# A nanobody against a Chryseobacterium organic solvent tolerance protein

The target is organic solvent tolerance protein from Chryseobacterium: MSILTDYQISFGIQKIHGRDYKFMKSNEFILSNLISEFSTMRKSDELVEGIKYAQDHPQEGSIRCTTDGLQFIEIFPLVTKIYTDIDDYHDQNSIPNLTLPTNDFKEIALAWKNFVNNGNT

The starting nanobody, numbered sequentially along its chain: QVQLVESGGGLVQAGGSLRLSCTASGYTGPLARMAWYRQAPGKERELVAAISAGGITEYADSVKGRFTISRDNTKNTVSLQMDSLKPEDTAVYYCNALRTVVSPSYYLEFWGQGTQVTVSS

Computed backbone of the complex, before any changes:
């Protein structure tokens, strides 16, 4: 079973006021909302590069990234933690709203990047 | 690897002043946001003050008008001038710094070991 099948990943385009908006669906609502924030070629590429950086530099700690939707992620070499409340950004005792293997997150981010980039040429 | 080294903590009477300093050791490249956090016994770690690479400052409401954060980008040093100290300011103070990777939205985060500040009545 592929990682995309395990998370029930699908991609779509929603038309709002005549504009196309790319989105992802999954069996993890928090993951879908997060990934859809990286909807440009630049943002989707940077997400993949951020994950790779964390895996290539395991001794440097976690990579942090915040979104316009007031979410943030911590990307460790082996696990990725997703927070849906920006107030948790400064709290070391916060419990992530979703935790997943970083390899799963990377495969999903790669598939998203490919989807985003196919429609922007 | 960034190592943050704090100094300037100690015991002081209420109404007194202290100046904390923190320098990035073993790293000479640029840092993004630098900050001071504090943690009193039995409480969560809280932001005290932060300063961007461009000098934009942020303060907790409880310290506004009493504390001043500053930085020297050529030395990667951040300082916290603490005036009109109160017993409620008693805490371990931690230096925090971000290093940009990949793009401006992605950071490694670093913490110092902490320095004790004790304000007696």
């Amino acid at each position: 079973m592929s990682i995309l099948t395990d998370y029930q990943i699908s991609f779509g385009i929603q038309k709002i006021h005549g504009r196309d908006y790319k989105f992802m669906k999954s069996n993890e609502f928090i993951l879908s909302n997060l990934i859809s924030e990286f909807s440009t070629m630049r943002k989707s590429d940077e997400l993949v590069e951020g994950i790779k950086y964390a895996q290539d530099h395991p001794q440097e700690g976690s990579i942090r990234c915040t979104t316009d939707g007031l979410q943030f992620i911590e990307i460790f070499p082996l696990v990725t933690k997703i927070y849906t409340d920006i107030d948790d950004y400064h709290d070391q005792n916060s419990i992530p709203n979703l935790t997943l293997p970083t390899n799963d997150f990377k495969e999903i981010a790669l598939a998203w990047k490919n989807f985003v980039n196919n429609g922007n040429t | 690897q960034v190592q943050l080294v704090e100094s300037g903590g100690g015991l002081v009477q209420a109404g007194g002043s202290l100046r904390l300093s923190c320098t990035a050791s073993g790293y000479t490249g640029p840092l993004a946001r630098m900050a001071w956090y504090r943690q009193a016994p039995g409480k969560e770690r809280e932001l005290v003050a932060a300063i961007s690479a461009g000098g934009i400052t942020e303060y907790a409401d409880s310290v506004k008008g009493r504390f001043t954060i500053s930085r020297d980008n050529t030395k990667n040093t951040v300082s916290l001038q603490m005036d009109s100290l109160k017993p409620e300011d008693t805490a371990v103070y931690y230096c925090n710094a971000l290093r940009t990777v990949v793009s401006p939205s992605y950071y490694l985060e670093f913490w110092g070991q902490g320095t004790q500040v004790t304000v007696s009545s």

All structures and outcomes here are computed predictions rather than measurements, and real binding may differ.

## CDR3 and the target's strand and helix

What happens if we mutate the binder's CDR3 loop, tyrosine 107 to lysine and leucine 108 to alanine?

Prediction: The modelled interface deteriorates sharply. In the starting design, Tyr107 forms a backbone-to-backbone hydrogen bond with target Arg64, and Leu108 rests against target Glu60 and Ile63. The variant cannot be placed reliably, perhaps partly because alanine is too short to cover that patch.

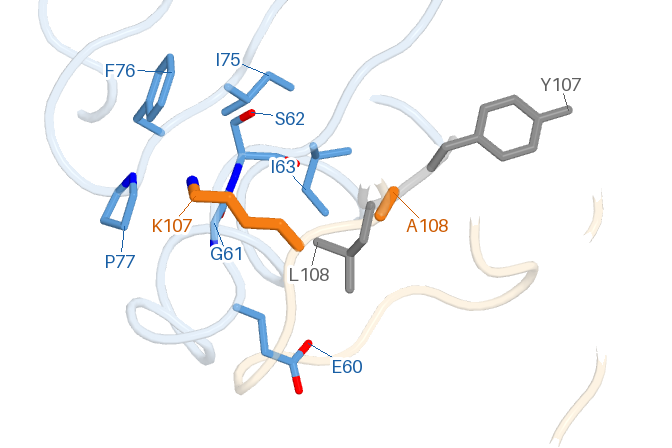
Tyrosine 107 to lysine and leucine 108 to alanine, overlaid on the earlier pose near target Glu60 and Ile63, with old side chains gray, new ones orange and target residues blue. Each close-up shows one of several predicted models, with close polar atoms joined by dashes; the description keeps to bonds found in a majority of the models.

What about valine 101 to tyrosine with tyrosine 107 to glutamine?

Prediction: Again the modelled interface deteriorates greatly, leaving no dependable pose. Binder Val101 sits against target Tyr53, where a ring may be too bulky, but the mutation at 107 could equally be responsible.

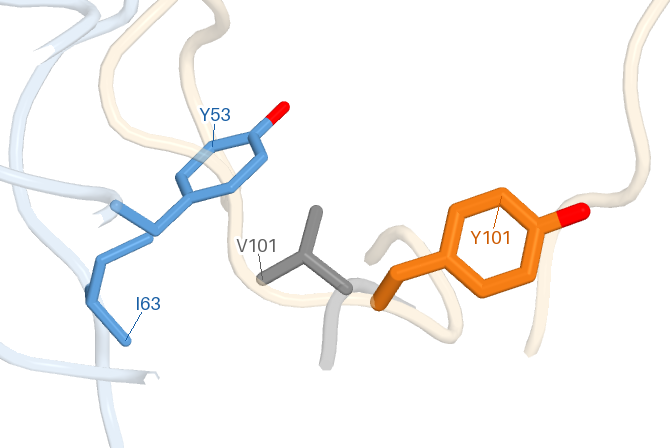
Valine 101 to tyrosine, overlaid on the earlier pose beside target Tyr53 and Ile63.

How does the binder respond to leucine 98 to arginine and proline 104 to aspartate?

Prediction: The modelled interface improves, and this variant becomes the incumbent, the design on which further mutations are made. Leu98 only grazes target Tyr89, and Pro104, Arg98 and Asp104 have no lasting target contact. Elsewhere, binder Val101 gains contact with target Ile63, and binder Glu44 no longer lies near the like-charged target Asp91, although binder Tyr37 loses its hydrogen bond to target His90. The benefit seems indirect and cannot be assigned to either mutation.

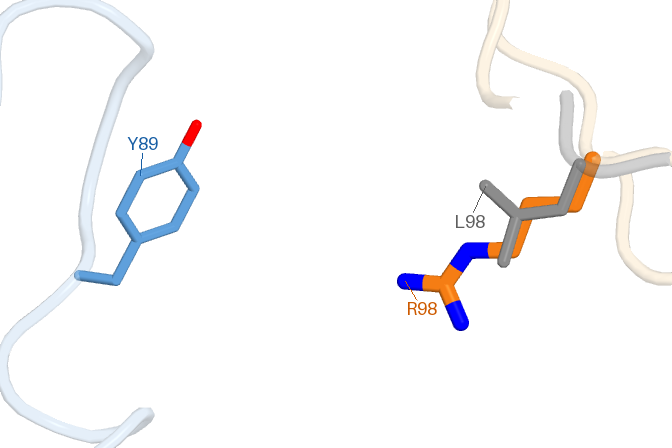
Leucine 98 to arginine, with target Tyr89.

What follows from tyrosine 106 to arginine with tyrosine 107 to phenylalanine?

Prediction: The modelled interface deteriorates severely. Binder Tyr106 nestles between the target's helix (Glu46, Leu47, Gly50) and strand (Ile63, Cys65), hydrogen bonding to the Leu47 backbone. The variant has no trustworthy pose, plausibly because a charged side chain suits this largely nonpolar pocket poorly.

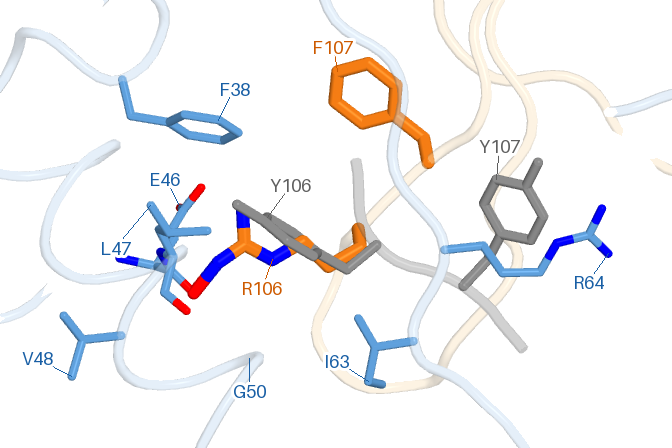
Tyrosine 106 to arginine and tyrosine 107 to phenylalanine, with target Leu47, Gly50, Ile63 and Arg64.

And if the pair is arginine 99 to tyrosine and tyrosine 106 to valine?

Prediction: A large deterioration follows, and the modelled interface has no reliable arrangement. Binder Arg99 hydrogen bonds to target Tyr53 and forms a salt bridge with target Glu60. Tyrosine cannot supply that charge, and valine probably underfills the pocket at 106.

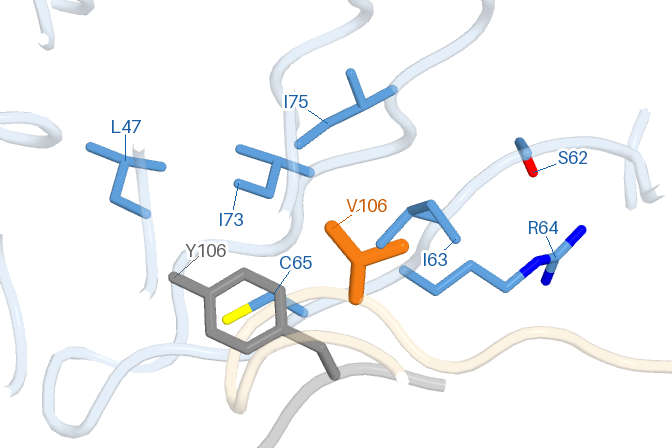
Tyrosine 106 to valine, overlaid on the earlier pose near target Leu47, Ile63 and Cys65.

## CDR1 and the two sides of CDR3

Where does threonine 28 to serine, in CDR1, take us when joined by threonine 100 to aspartate?

Prediction: The modelled interface is essentially unchanged, so the incumbent stays. Neither binder position holds a steady contact with the target, before or after.

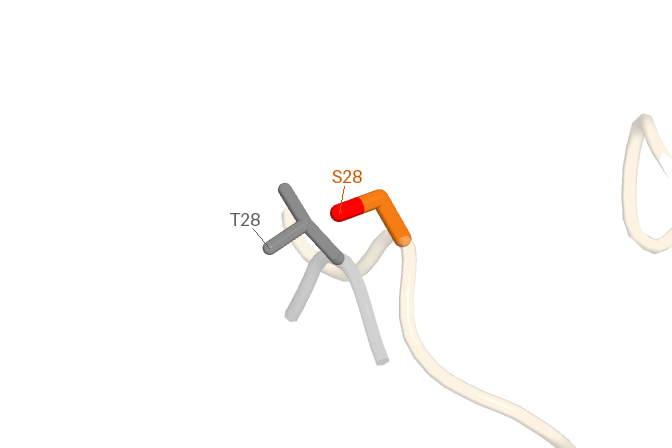
Threonine 28 to serine, with no target residue near enough to draw.

What do you expect from serine 105 to phenylalanine and tyrosine 107 to histidine?

Prediction: This round, the modelled interface deteriorates markedly. Phe105, like the serine, only brushes target Arg64, Cys65 and Thr66. His107 keeps the backbone hydrogen bond but loses the packing that the incumbent's tyrosine makes against Arg64. That loss may matter, even though binder Tyr37 regains its bond to target His90.

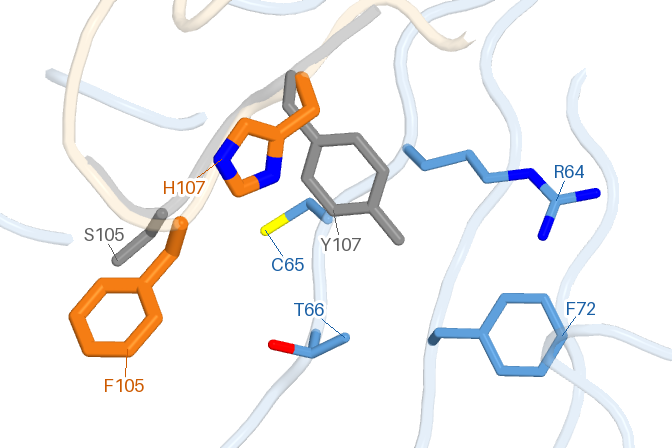
Serine 105 to phenylalanine and tyrosine 107 to histidine, with target Arg64, Cys65, Thr66 and Phe72.

How about tyrosine 107 to aspartate with glutamate 109 to aspartate?

Prediction: The modelled interface deteriorates steeply, and the binder's placement becomes uncertain. Both original residues lie against target Arg64, with Glu109 forming a salt bridge. Aspartates offer a complementary charge but may lack the necessary reach and packing surface.

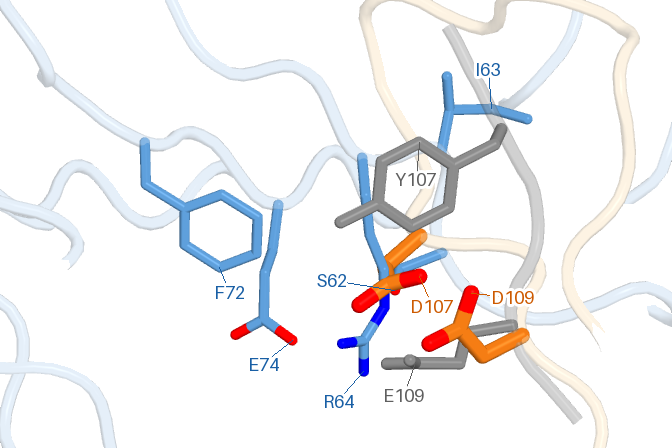
Tyrosine 107 and glutamate 109 each to aspartate, overlaid on the earlier pose around target Arg64.

## The tip of CDR3 and the target's helix

What comes of serine 103 to glycine and serine 105 to threonine?

Prediction: The modelled interface holds about level, and neither mutation is kept. Gly103 gives up the serine's hydrogen bond and packing with target Glu46, while Thr105 stays at the margin. Binder Val102 gains contact with target Gly50, and binder Tyr106 loses its bond to the target's Leu47 backbone, so the changes may offset one another.

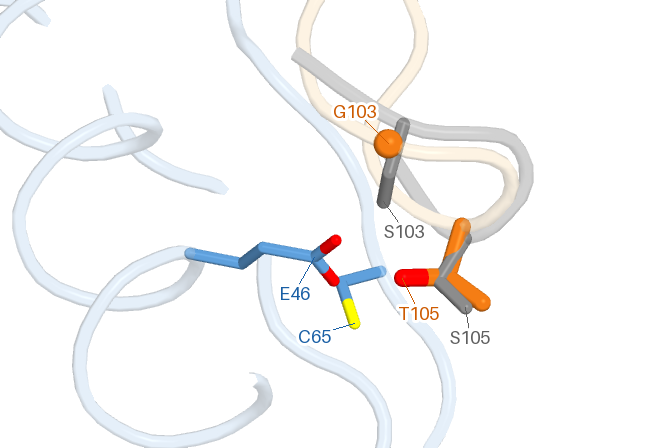
Serine 103 to glycine and serine 105 to threonine, with target Glu46 and Cys65.

What if valine 101 to isoleucine accompanies tyrosine 106 to arginine?

Prediction: The modelled interface deteriorates heavily, with no credible pose. Isoleucine is a modest change for a valine touching target Tyr53 and Ile63. Suspicion therefore falls on losing the ring at 106, although this round does not isolate it.

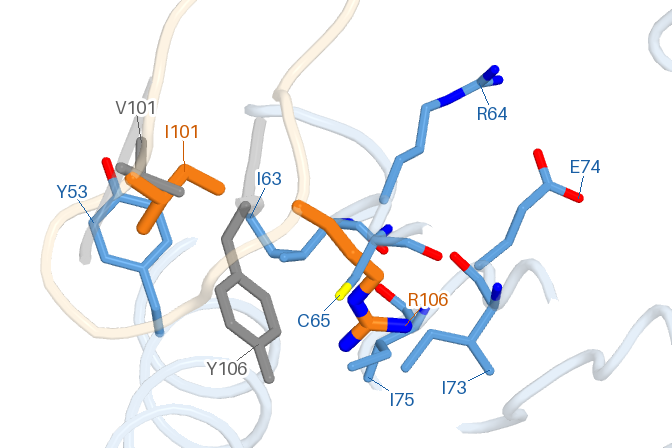
Valine 101 to isoleucine and tyrosine 106 to arginine, overlaid on the earlier pose near target Tyr53, Ile63 and Cys65.

How do serine 103 to lysine and serine 105 to tyrosine fare?

Prediction: The modelled interface deteriorates. Lys103 touches target Glu46 but loses the hydrogen bond and forms no salt bridge, despite the opposite charges. Tyr105 merely skims the target's strand, and binder Glu44 again approaches target Asp91, which may add repulsion.

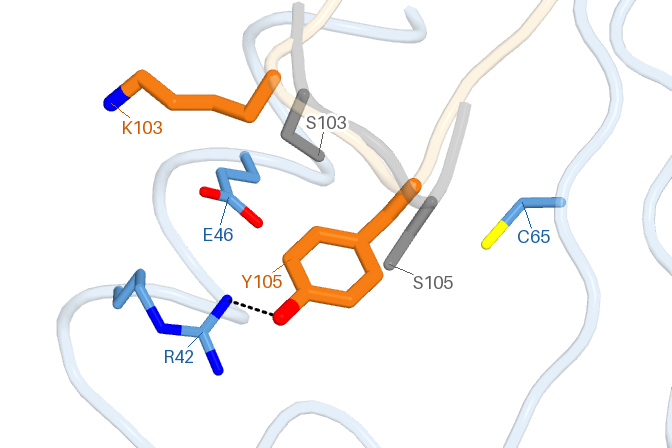
Serine 103 to lysine and serine 105 to tyrosine, with target Arg42, Glu46 and Cys65.

And valine 102 to leucine, together with serine 103 to glycine?

Prediction: Here too the modelled interface deteriorates. Val102 contacts target Glu46 and Glu49, whereas Leu102 keeps only Glu49 and Gly103 makes no stable contact. Binder Tyr106 loses both its bond and its packing with target Leu47, though binder Leu108 gains target Tyr53. Since Gly103 is tolerated in an earlier round, the longer leucine may be shifting the loop.

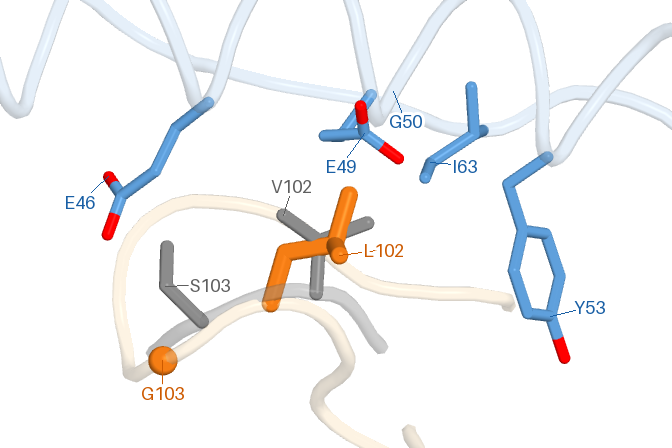
Valine 102 to leucine and serine 103 to glycine, with target Glu46, Glu49 and Tyr53.

## Binder position 108 and the target's Glu60 loop

What is the effect of serine 105 to isoleucine with leucine 108 to methionine?

Prediction: The modelled interface deteriorates by a wide margin. Yet Ile105 now presses against target Cys65, and Met108 adds target Gly61 to the leucine's contacts with Glu60 and Ile63. The contacts do not explain this result.

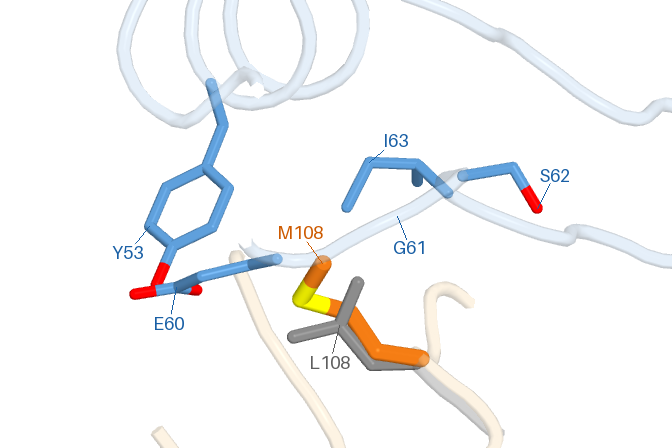
Leucine 108 to methionine, with target Glu60, Gly61 and Ile63.

Which way does it go with serine 103 to tyrosine and leucine 108 to phenylalanine?

Prediction: There is a large deterioration in the modelled interface. Phe108 spreads onto target Tyr53, Gly61 and Ser62, while binder Arg99 loses its bond to Tyr53 and binder Val101 leaves target Ile63. Tyr103 still touches target Glu46, but the hydrogen bond passes to binder Ser105. The ring at 108 may be crowding its neighbours.

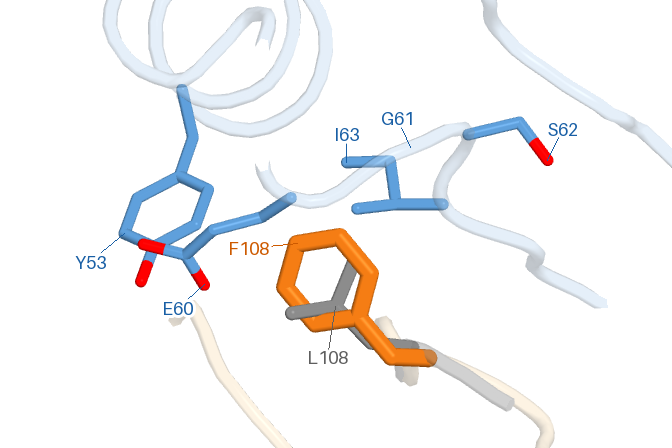
Leucine 108 to phenylalanine, with target Tyr53 and Glu60 through Ile63.

What would tyrosine 106 to asparagine and leucine 108 to valine do?

Prediction: The modelled interface deteriorates drastically, and no convincing pose emerges. Both original side chains cover target Ile63, so shrinking them together probably strips away much of the nonpolar contact.

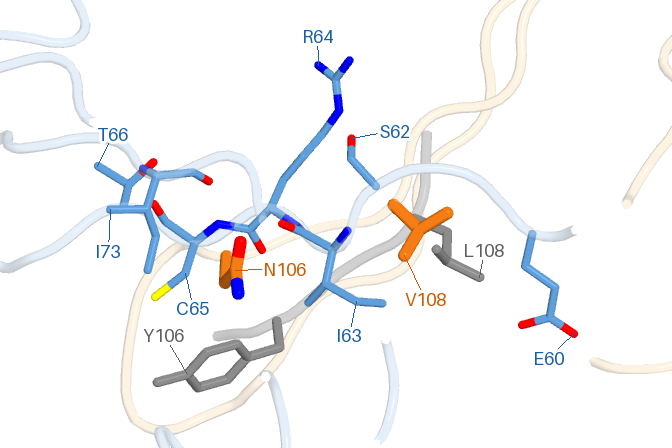
Tyrosine 106 to asparagine and leucine 108 to valine, overlaid on the earlier pose near target Glu60, Ile63 and Cys65.

## CDR1 and the middle of CDR3

What happens when proline 30 to threonine, in CDR1, joins serine 103 to glycine?

Prediction: The modelled interface improves, and both mutations enter the incumbent. Position 30 has no persistent target contact either way, and Gly103 trades the serine's hydrogen bond and packing with target Glu46 for a faint touch. The contacts offer no explanation, though altered loop flexibility is one possibility.

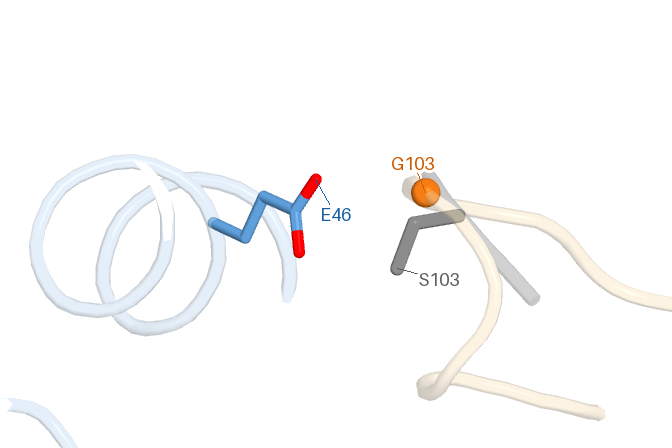
Serine 103 to glycine, with target Glu46.

How does this incumbent take serine 105 to aspartate and tyrosine 107 to asparagine?

Prediction: The modelled interface deteriorates strongly, leaving the pose unresolved. Ser105 has only glancing contact with the target's strand, but Tyr107 lies against target Arg64. Losing that ring, or adding negative charge near target Glu46, could be the cause.

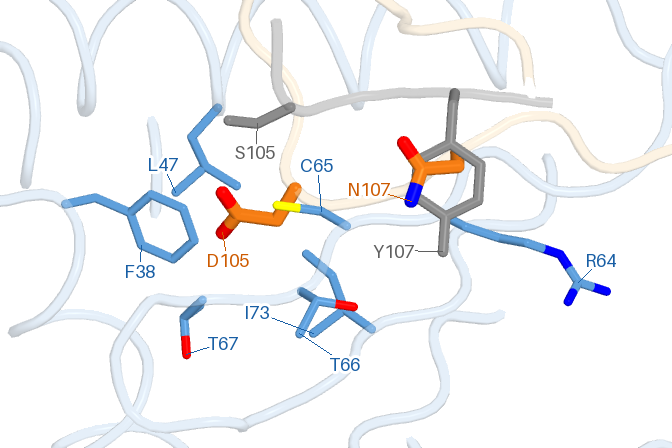
Serine 105 to aspartate and tyrosine 107 to asparagine, overlaid on the earlier pose near target Arg64, Cys65 and Thr66.

## The whole interface

The best design overall is: QVQLVESGGGLVQAGGSLRLSCTASGYTGTLARMAWYRQAPGKERELVAAISAGGITEYADSVKGRFTISRDNTKNTVSLQMDSLKPEDTAVYYCNARRTVVGDSYYLEFWGQGTQVTVSS

It carries proline 30 to threonine, leucine 98 to arginine, serine 103 to glycine and proline 104 to aspartate. Its modelled interface improves greatly on the start and is predicted with moderate confidence.

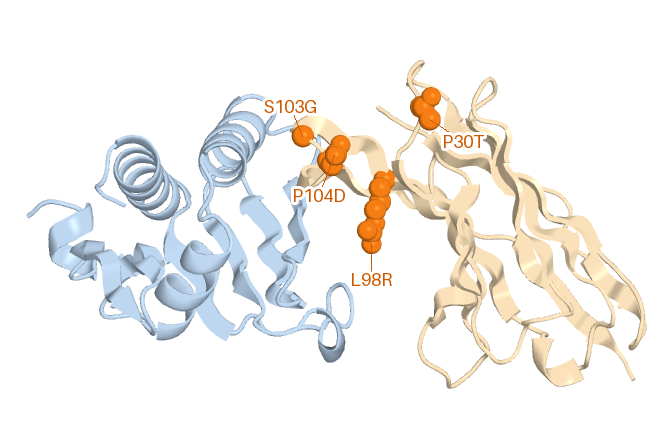
The final complex, with the target pale blue, the binder pale orange and side chains that differ from the start as orange spheres.

The predictions favor a CDR3 that spans the target's helix and strand. On the binder, that means tyrosine at 106 to fill the pocket between them, compact nonpolar valines at 101 and 102, and leucine at 108 over target Ile63. Binder Tyr107 pairs with the backbone of target Arg64 and also packs against that residue. Long charged side chains supply salt bridges: binder Arg99 to target Glu60, binder Glu109 to target Arg64, and binder framework Arg45 to target Asp91.

The predictions argue against replacing Tyr106, Tyr107 or Leu108. Every round that does so is far worse, even with similar side chains, although paired mutations leave individual blame uncertain. Bulky replacements at 101, 102, 103 and 105 also appear only in poorer designs. The favored changes lie at positions that end up with little or no target contact, and they leave the central side chains in place.